The starting design was a 63-residue minibinder that laid two helices against a PorT family protein from Ancylomarina.

Target sequence: MKKILVVICVLIASYGYAQDVKFGAKAGLNLSNLVGDDVDDVDMKAGLYFGGFLNLPLNNNLSFQPELLYSRQGWKIDSGDGDLSIKTTYINIPLLLKMSLGASDKIHVYAGPQLGFLVKAEAQAEQGDVTGTVDIKDEFKDFDFSLNFGLSFDVSDEISLDVRYNRGLSKLDDIDNSKAYNSVIQLGVAYSF

Starting binder sequence: QEEEEEEVEEELKQIAFVIDVLTKILEKREKNGGGKNSRSTLRIIRFLLRIFLRKYRRLAKKL

A model of the two together, with the target as the first chain:
Amino acid sequence: MKKILVVICVLIASYGYAQDVKFGAKAGLNLSNLVGDDVDDVDMKAGLYFGGFLNLPLNNNLSFQPELLYSRQGWKIDSGDGDLSIKTTYINIPLLLKMSLGASDKIHVYAGPQLGFLVKAEAQAEQGDVTGTVDIKDEFKDFDFSLNFGLSFDVSDEISLDVRYNRGLSKLDDIDNSKAYNSVIQLGVAYSF
Amino acid sequence: QEEEEEEVEEELKQIAFVIDVLTKILEKREKNGGGKNSRSTLRIIRFLLRIFLRKYRRLAKKL
Repeated sequence: MKKILVVICVLIASYGYAQDVKFGAKAGLNLSNLVGDDVDDVDMKAGLYFGGFLNLPLNNNLSFQPELLYSRQGWKIDSGDGDLSIKTTYINIPLLLKMSLGASDKIHVYAGPQLGFLVKAEAQAEQGDVTGTVDIKDEFKDFDFSLNFGLSFDVSDEISLDVRYNRGLSKLDDIDNSKAYNSVIQLGVAYSF
Repeated sequence: QEEEEEEVEEELKQIAFVIDVLTKILEKREKNGGGKNSRSTLRIIRFLLRIFLRKYRRLAKKL
């Protein structure tokens, strides 16, 4: 019943409001590549992410921050004459524990696991003005488990700057029995409502 | 029908282009960078080539 779902959502929102839960949106840049034993010379690829978050206070300087992010990631192989980009898109669910530093509460450090779900993967080759694109989603695992570490700086009551490192712990695919993991640096802005 | 075969042929062209570019990258790196910091990238390139060749052969069977 839609009416029952609406009532449940209102009750959950009311409980969260009473607990000083904050809501927000964030967006930023990804700088992603592969790391591992046998992935030298893979080039970093720029991409975008955006999504929302909840901040659930636990005590005076500690909070839990689940996030839901749409994240464009990947990596490149450049040669000068032609380039190959591997473009991946994930829905990521970071589960962050966030701690205020110092007396000002403007600087926060955080860490936590992330569940990632692959929703798109393409190989794109470029040579001169010519481009070719191939869907390769079926060649990659749908799930990526990773860890986040990051810093947040409050510019105002509503706006924060964010720097995050995300390191995959799940192997991508079996690349000649090599260990290869996602590595993403994220630079972003968050807005709290 | 005819629209499906045109989509398959276009996809085959896309895969063939990717294979061509990746082959050129591999050849260049084998000549210029063999034995340097390119060894792991060569494995990645060869792995990707195997994937694309397999996709090409499978898709071509539909024609």

Helix 1 rested on the target's strands around L84, A125 and V134. Helix 2 covered the target's W75, I77 and I175, and its basic side chains reached the target's acidic D38, D138, E139 and D176.

All structures and effects here were computed by comparing predicted interfaces, and none was measured. Each step mutated the best binder so far, called the parent. In each contact below, the binder's residue comes first and its target partners follow.

## Step 1: F17I, N37R, K55R

F17 lay across A125, Q127 and V130 to G132, while N37 grazed D41. K55 touched V134, hydrogen-bonded to D135's backbone and paired with D138.

The variant scored below the parent. I17 reached only V130 to G132, R37 found no steady partner, and R55 kept just the backbone bond. R54's salt bridge to E139 also vanished, so weaker charge pairing may have contributed.

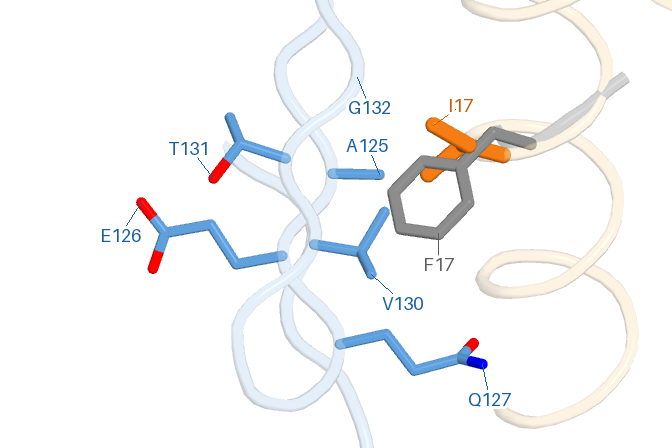
F17I near target A125, Q127 and V130 to G132, with the old side chain gray, the new one orange and target residues blue. In every panel, a dashed line is a polar contact in that particular model; some don't hold up in repeat predictions, and the text doesn't count them.

## Step 2: L22E, R43I, F47N

L22 packed against L84, R43 formed a salt bridge with D38, and F47 rested on I175.

Together these mutations were expected to reduce affinity. I43 had no lasting contact, N47 traded I175 for a hydrogen bond to D176, and E22 put a charge against greasy L84. Each is a plausible cost.

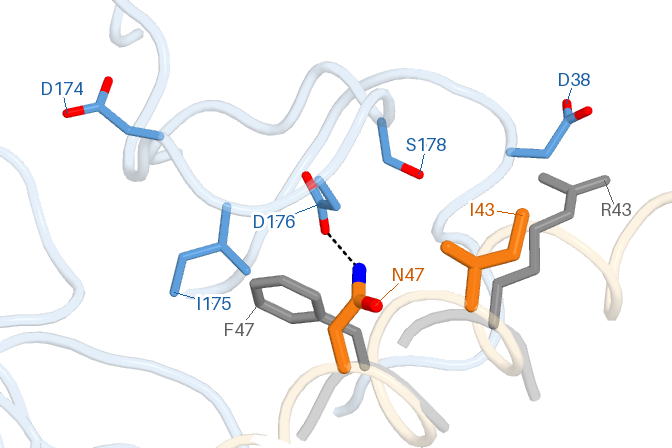
F47N and R43I near target D38, I175 and D176.

## Step 3: Q14H, V21R, K24T, N37Y

Q14 hydrogen-bonded to T133's backbone and K24 to Q127. V21 sat on G82 and A125, and N37 brushed D41.

This set was predicted to be severely damaging, and no reliable pose emerged. Arginine may be too large for valine's spot, but there were no contacts to confirm that.

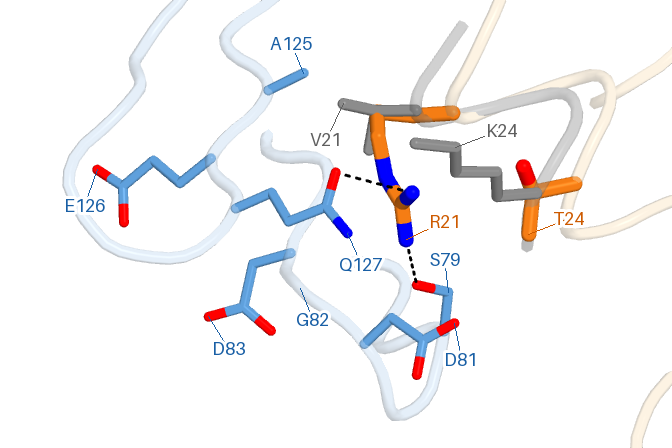
V21R and K24T near target G82, A125 and Q127.

## Step 4: F17I, K28F, T41I, F47Y

F17 covered the patch from A125 to G132, and K28 paired with D81. T41 touched D41, and F47 lay on I175.

The combination scored above the parent and replaced it. F28 settled on S79 and G80, I41 added V42 and I77, and Y47 kept I175. Broader nonpolar packing probably outweighed the lost salt bridge. I17 covered less than phenylalanine had, and its appearance in both this set and step 1 left its own effect unclear.

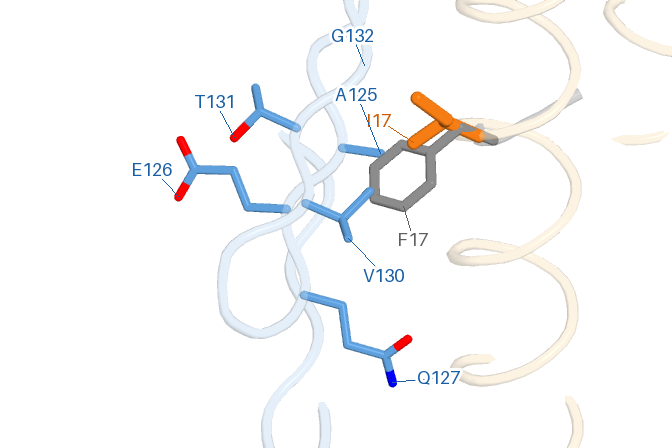
F17I near target A125, Q127 and V130 to G132.

## Step 5: I25Q, N37R, I51M

In the new parent, I25 packed on S79, G82 and D83, N37 on D40, and I51 on E139.

The predicted effect was neutral, so the parent stayed. Q25 hydrogen-bonded to the backbones of I77 and G82, perhaps compensating for lost packing. R37 shifted to D41, and M51 remained on E139.

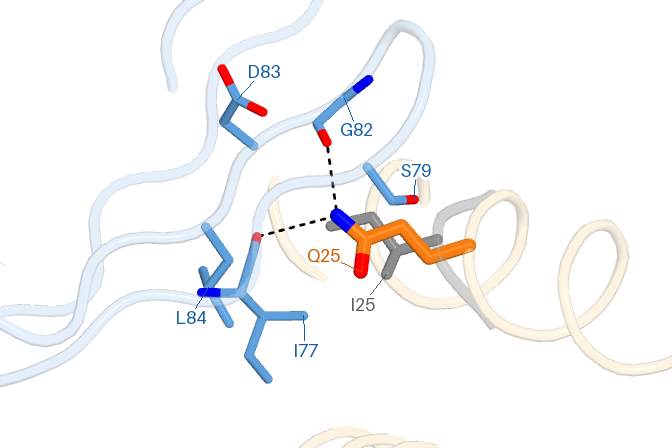
I25Q near target I77, S79, G82 and D83.

## Step 6: Q14W, K24V, F28S

Q14 held T133's backbone, K24 bonded to and leaned on Q127, and F28 covered S79 and G80.

The result scored far below the parent and could not be placed with confidence. Valine cannot make lysine's hydrogen bond and serine offers little surface, so helix 1 may have lost several supports at once.

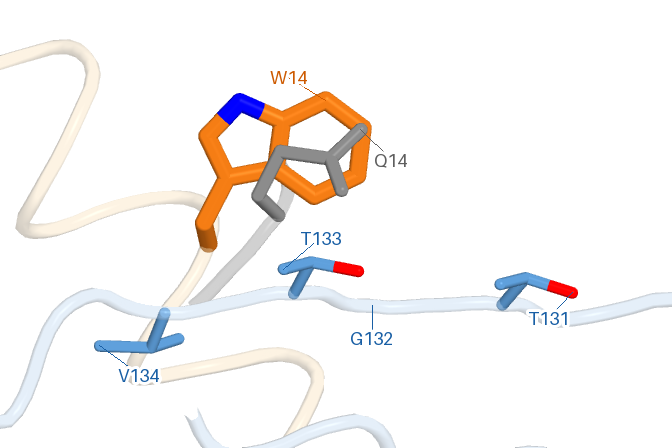
Q14W near target T131 to V134.

## Step 7: V21A, I25T, S40D, I45V

V21 touched A125 and E126, and I25 touched S79, G82 and D83. On helix 2, S40 met D38 and I45 met I77.

A steep loss of affinity was predicted, with no trustworthy pose. Three hydrophobic side chains shrank while an acid arrived at a position facing D38, and either could have unsettled the fit.

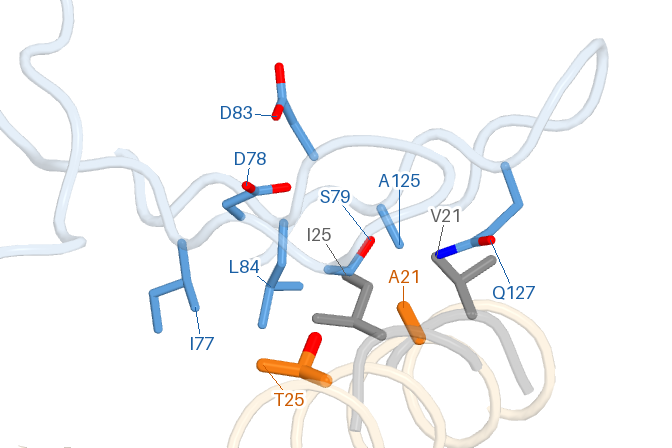
I25T and V21A near target S79, D83 and A125.

## Step 8: D20Y, V21S, R43S

D20 skimmed Q127, V21 rested on A125 and E126, and R43 paired with D38.

This variant fell below the parent. Y20 packed on Q127 and S21 hydrogen-bonded to it, but K24 lost its own bond there and S43 held nothing steadily. The new contacts apparently did not repay the lost packing and salt bridge.

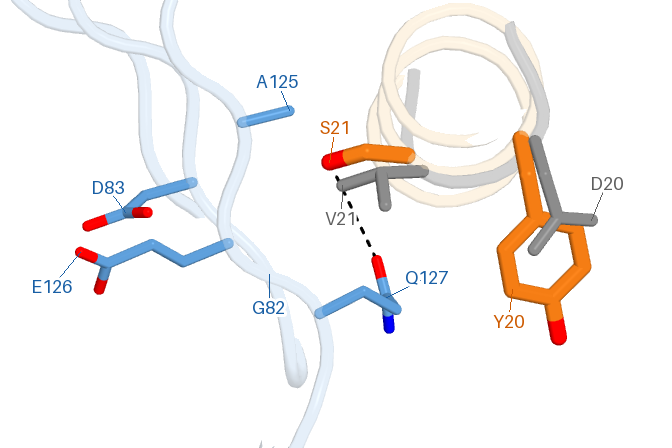
V21S and D20Y near target A125, E126 and Q127.

## Step 9: S40D, R43N, R54Y, K55H

S40 lay against D38. R43 formed a salt bridge with D38, as R54 and K55 did with E139, and K55 also touched I136.

These mutations were expected to reduce affinity sharply. D40 made a backbone hydrogen bond with D38 but brought like charges together. N43 only grazed I175, Y54 had no stable partner, and H55 hydrogen-bonded to E139. Stripping positive charge from a helix facing acids was the likely problem.

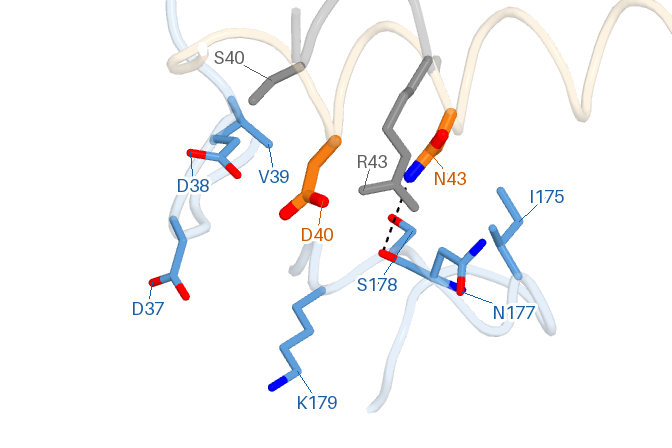
S40D and R43N near target D37, D38 and I175.

## Step 10: I25L, F28W, S40N

I25 contacted S79, G82 and D83, F28 contacted S79 and G80, and S40 contacted D38.

The trio was predicted to be tolerated, though not advantageous enough to keep. L25 retained S79 and D83, W28 retained S79, and uncharged N40 stayed on D38. Largely preserving each position's chemistry probably explains this.

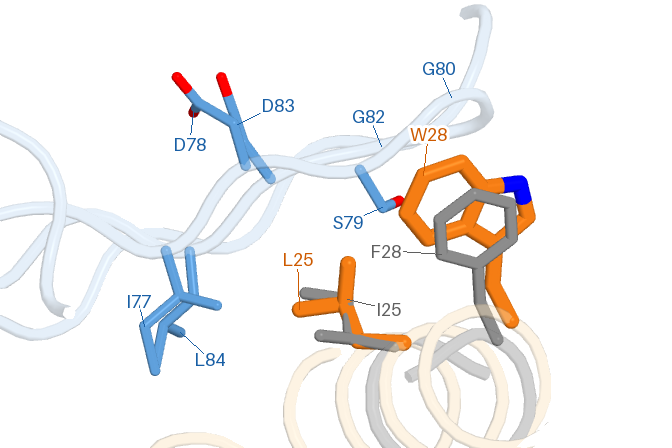
I25L and F28W near target S79, G80 and D83.

## Step 11: I25M, N37K, I51M

I25 sat over S79, G82 and D83, with N37 against D40 and I51 against E139.

This set was expected to enhance affinity and became the parent. M25 kept isoleucine's partners and added I77 and L84, K37 moved to D41, and M51 stayed on E139. I44 also gained I77. Since I51M had been part of the neutral step 5, flexible methionine's longer reach at 25 is an appealing explanation, though it was never tested alone.

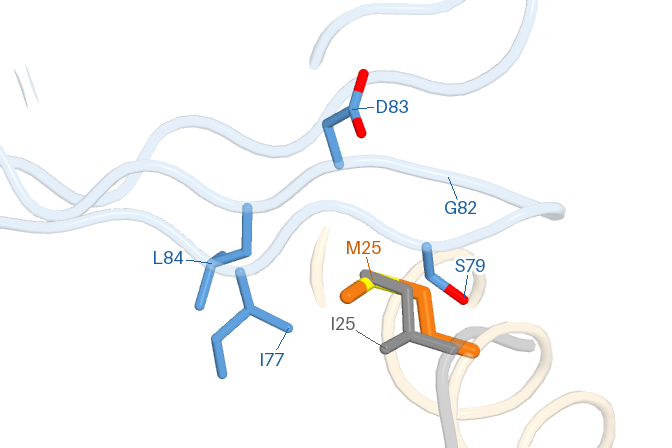
I25M near target I77, S79, G82, D83 and L84.

## Step 12: Q14N, R29F, N32E

Q14 and R29 hydrogen-bonded to the backbones of T133 and D78, respectively. N32 had no regular partner.

The variant scored level with the parent and was not adopted. N14 preserved the T133 bond, F29 packed on I77 and S79, and E32 stayed free. Those contacts may have balanced the packing lost at V18 and V21.

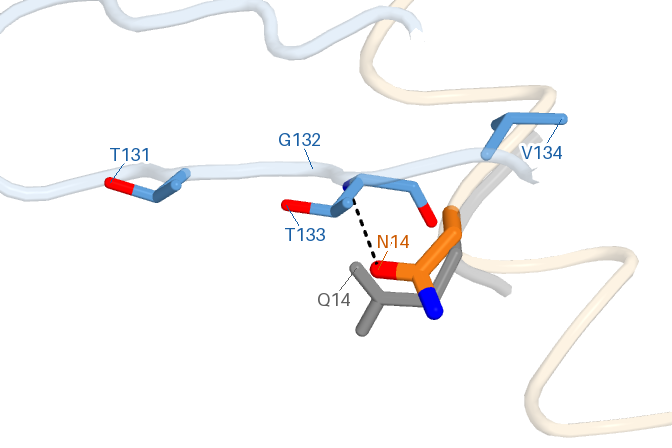
Q14N near target G132 and T133.

## Step 13: D20L, K24I, Y47L

D20 brushed Q127, while K24 packed and hydrogen-bonded there. Y47 lay on I175 and hydrogen-bonded to D173.

The prediction was for heavy damage, and the pose was uncertain. Neither isoleucine nor leucine can form side-chain hydrogen bonds, so both helices may have lost a polar anchor.

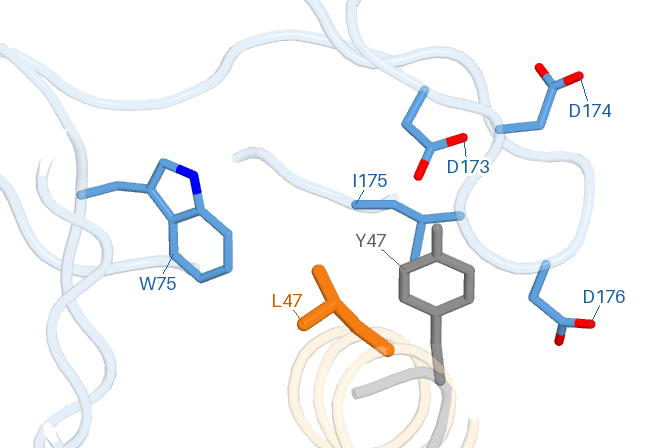
Y47L, laid onto the parent's pose, near target W75, D173 and I175.

## Step 14: I17L, M25A, L48A, F52I

I17 covered V130 to G132, and M25 spanned I77, S79 and G82 to L84. L48 lightly touched W75 and L84, and F52 packed on A123, V134 and I136.

This design scored far below the parent. L17 lost G132, A25 kept only S79, and A48 and I52 made glancing contacts. Smaller side chains probably left the hydrophobic center underfilled, despite extra packing by Y47.

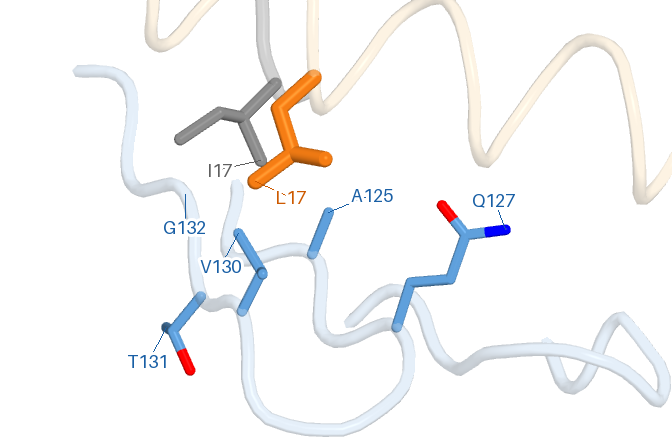
I17L near target V130, T131 and G132.

## Step 15: Q14Y, I17V, V18M, R29Q

Q14 bonded to T133's backbone and R29 to D78's. I17 lay on V130 to G132, and V18 on A125, G132 and V134.

Affinity was predicted to fall. M18 spread over A123 to A125, T133 and V134, and Q29 bonded to S79. However, Y14 and V17 made only faint contact, and K24 lost its Q127 bond, which may have outweighed the gains.

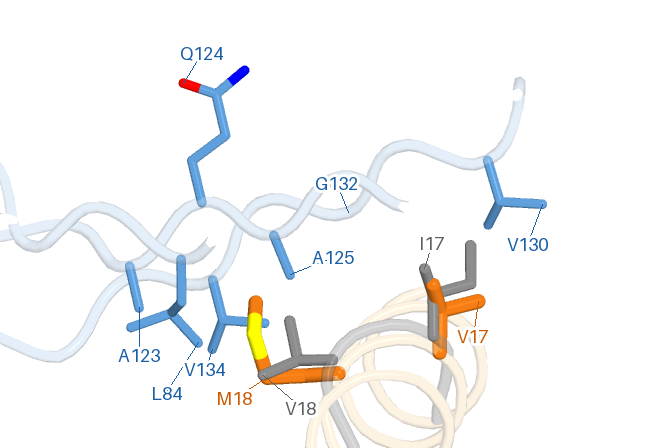
V18M and I17V near target A123 to A125, V130 and V134.

## What this target wants

The best design came from step 11. It carried F17I, I25M, K28F, N37K, T41I, F47Y and I51M, scored above the start and had a confidently predicted interface.

Final binder sequence: QEEEEEEVEEELKQIAIVIDVLTKMLEFREKNGGGKKSRSILRIIRYLLRMFLRKYRRLAKKL

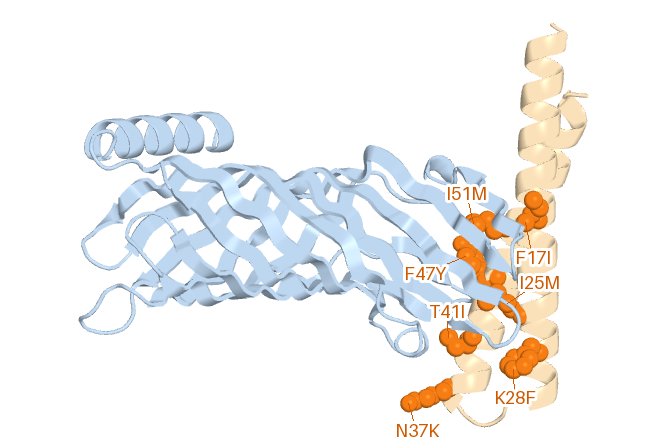
The final complex, with the target pale blue, the binder pale orange and side chains that differ from the start as orange spheres.

The predictions favored a well-filled hydrophobic center. Binder I17, V18 and V21 covered the target's strands around A125 and G132, M25 reached I77 and L84, and F52 rested on A123, V134 and I136. An aromatic at 28 suited the turn at G80, isoleucines at 41, 44 and 45 covered V42, W75 and I77, and Y47 both packed on I175 and bonded to D173.

Around that center, they favored an amide at binder position 14 for T133's backbone, K24 for Q127, and positive charges at 43, 54 and 55 for D38, D176, D138 and E139.

Mutations always came in groups, so individual blame is uncertain. Still, the predictions argued against replacing the binder's V21, K24 or R43, shrinking 25 to alanine or threonine, trimming 48 and 52 together, or placing aspartate at 40 beside the target's D38.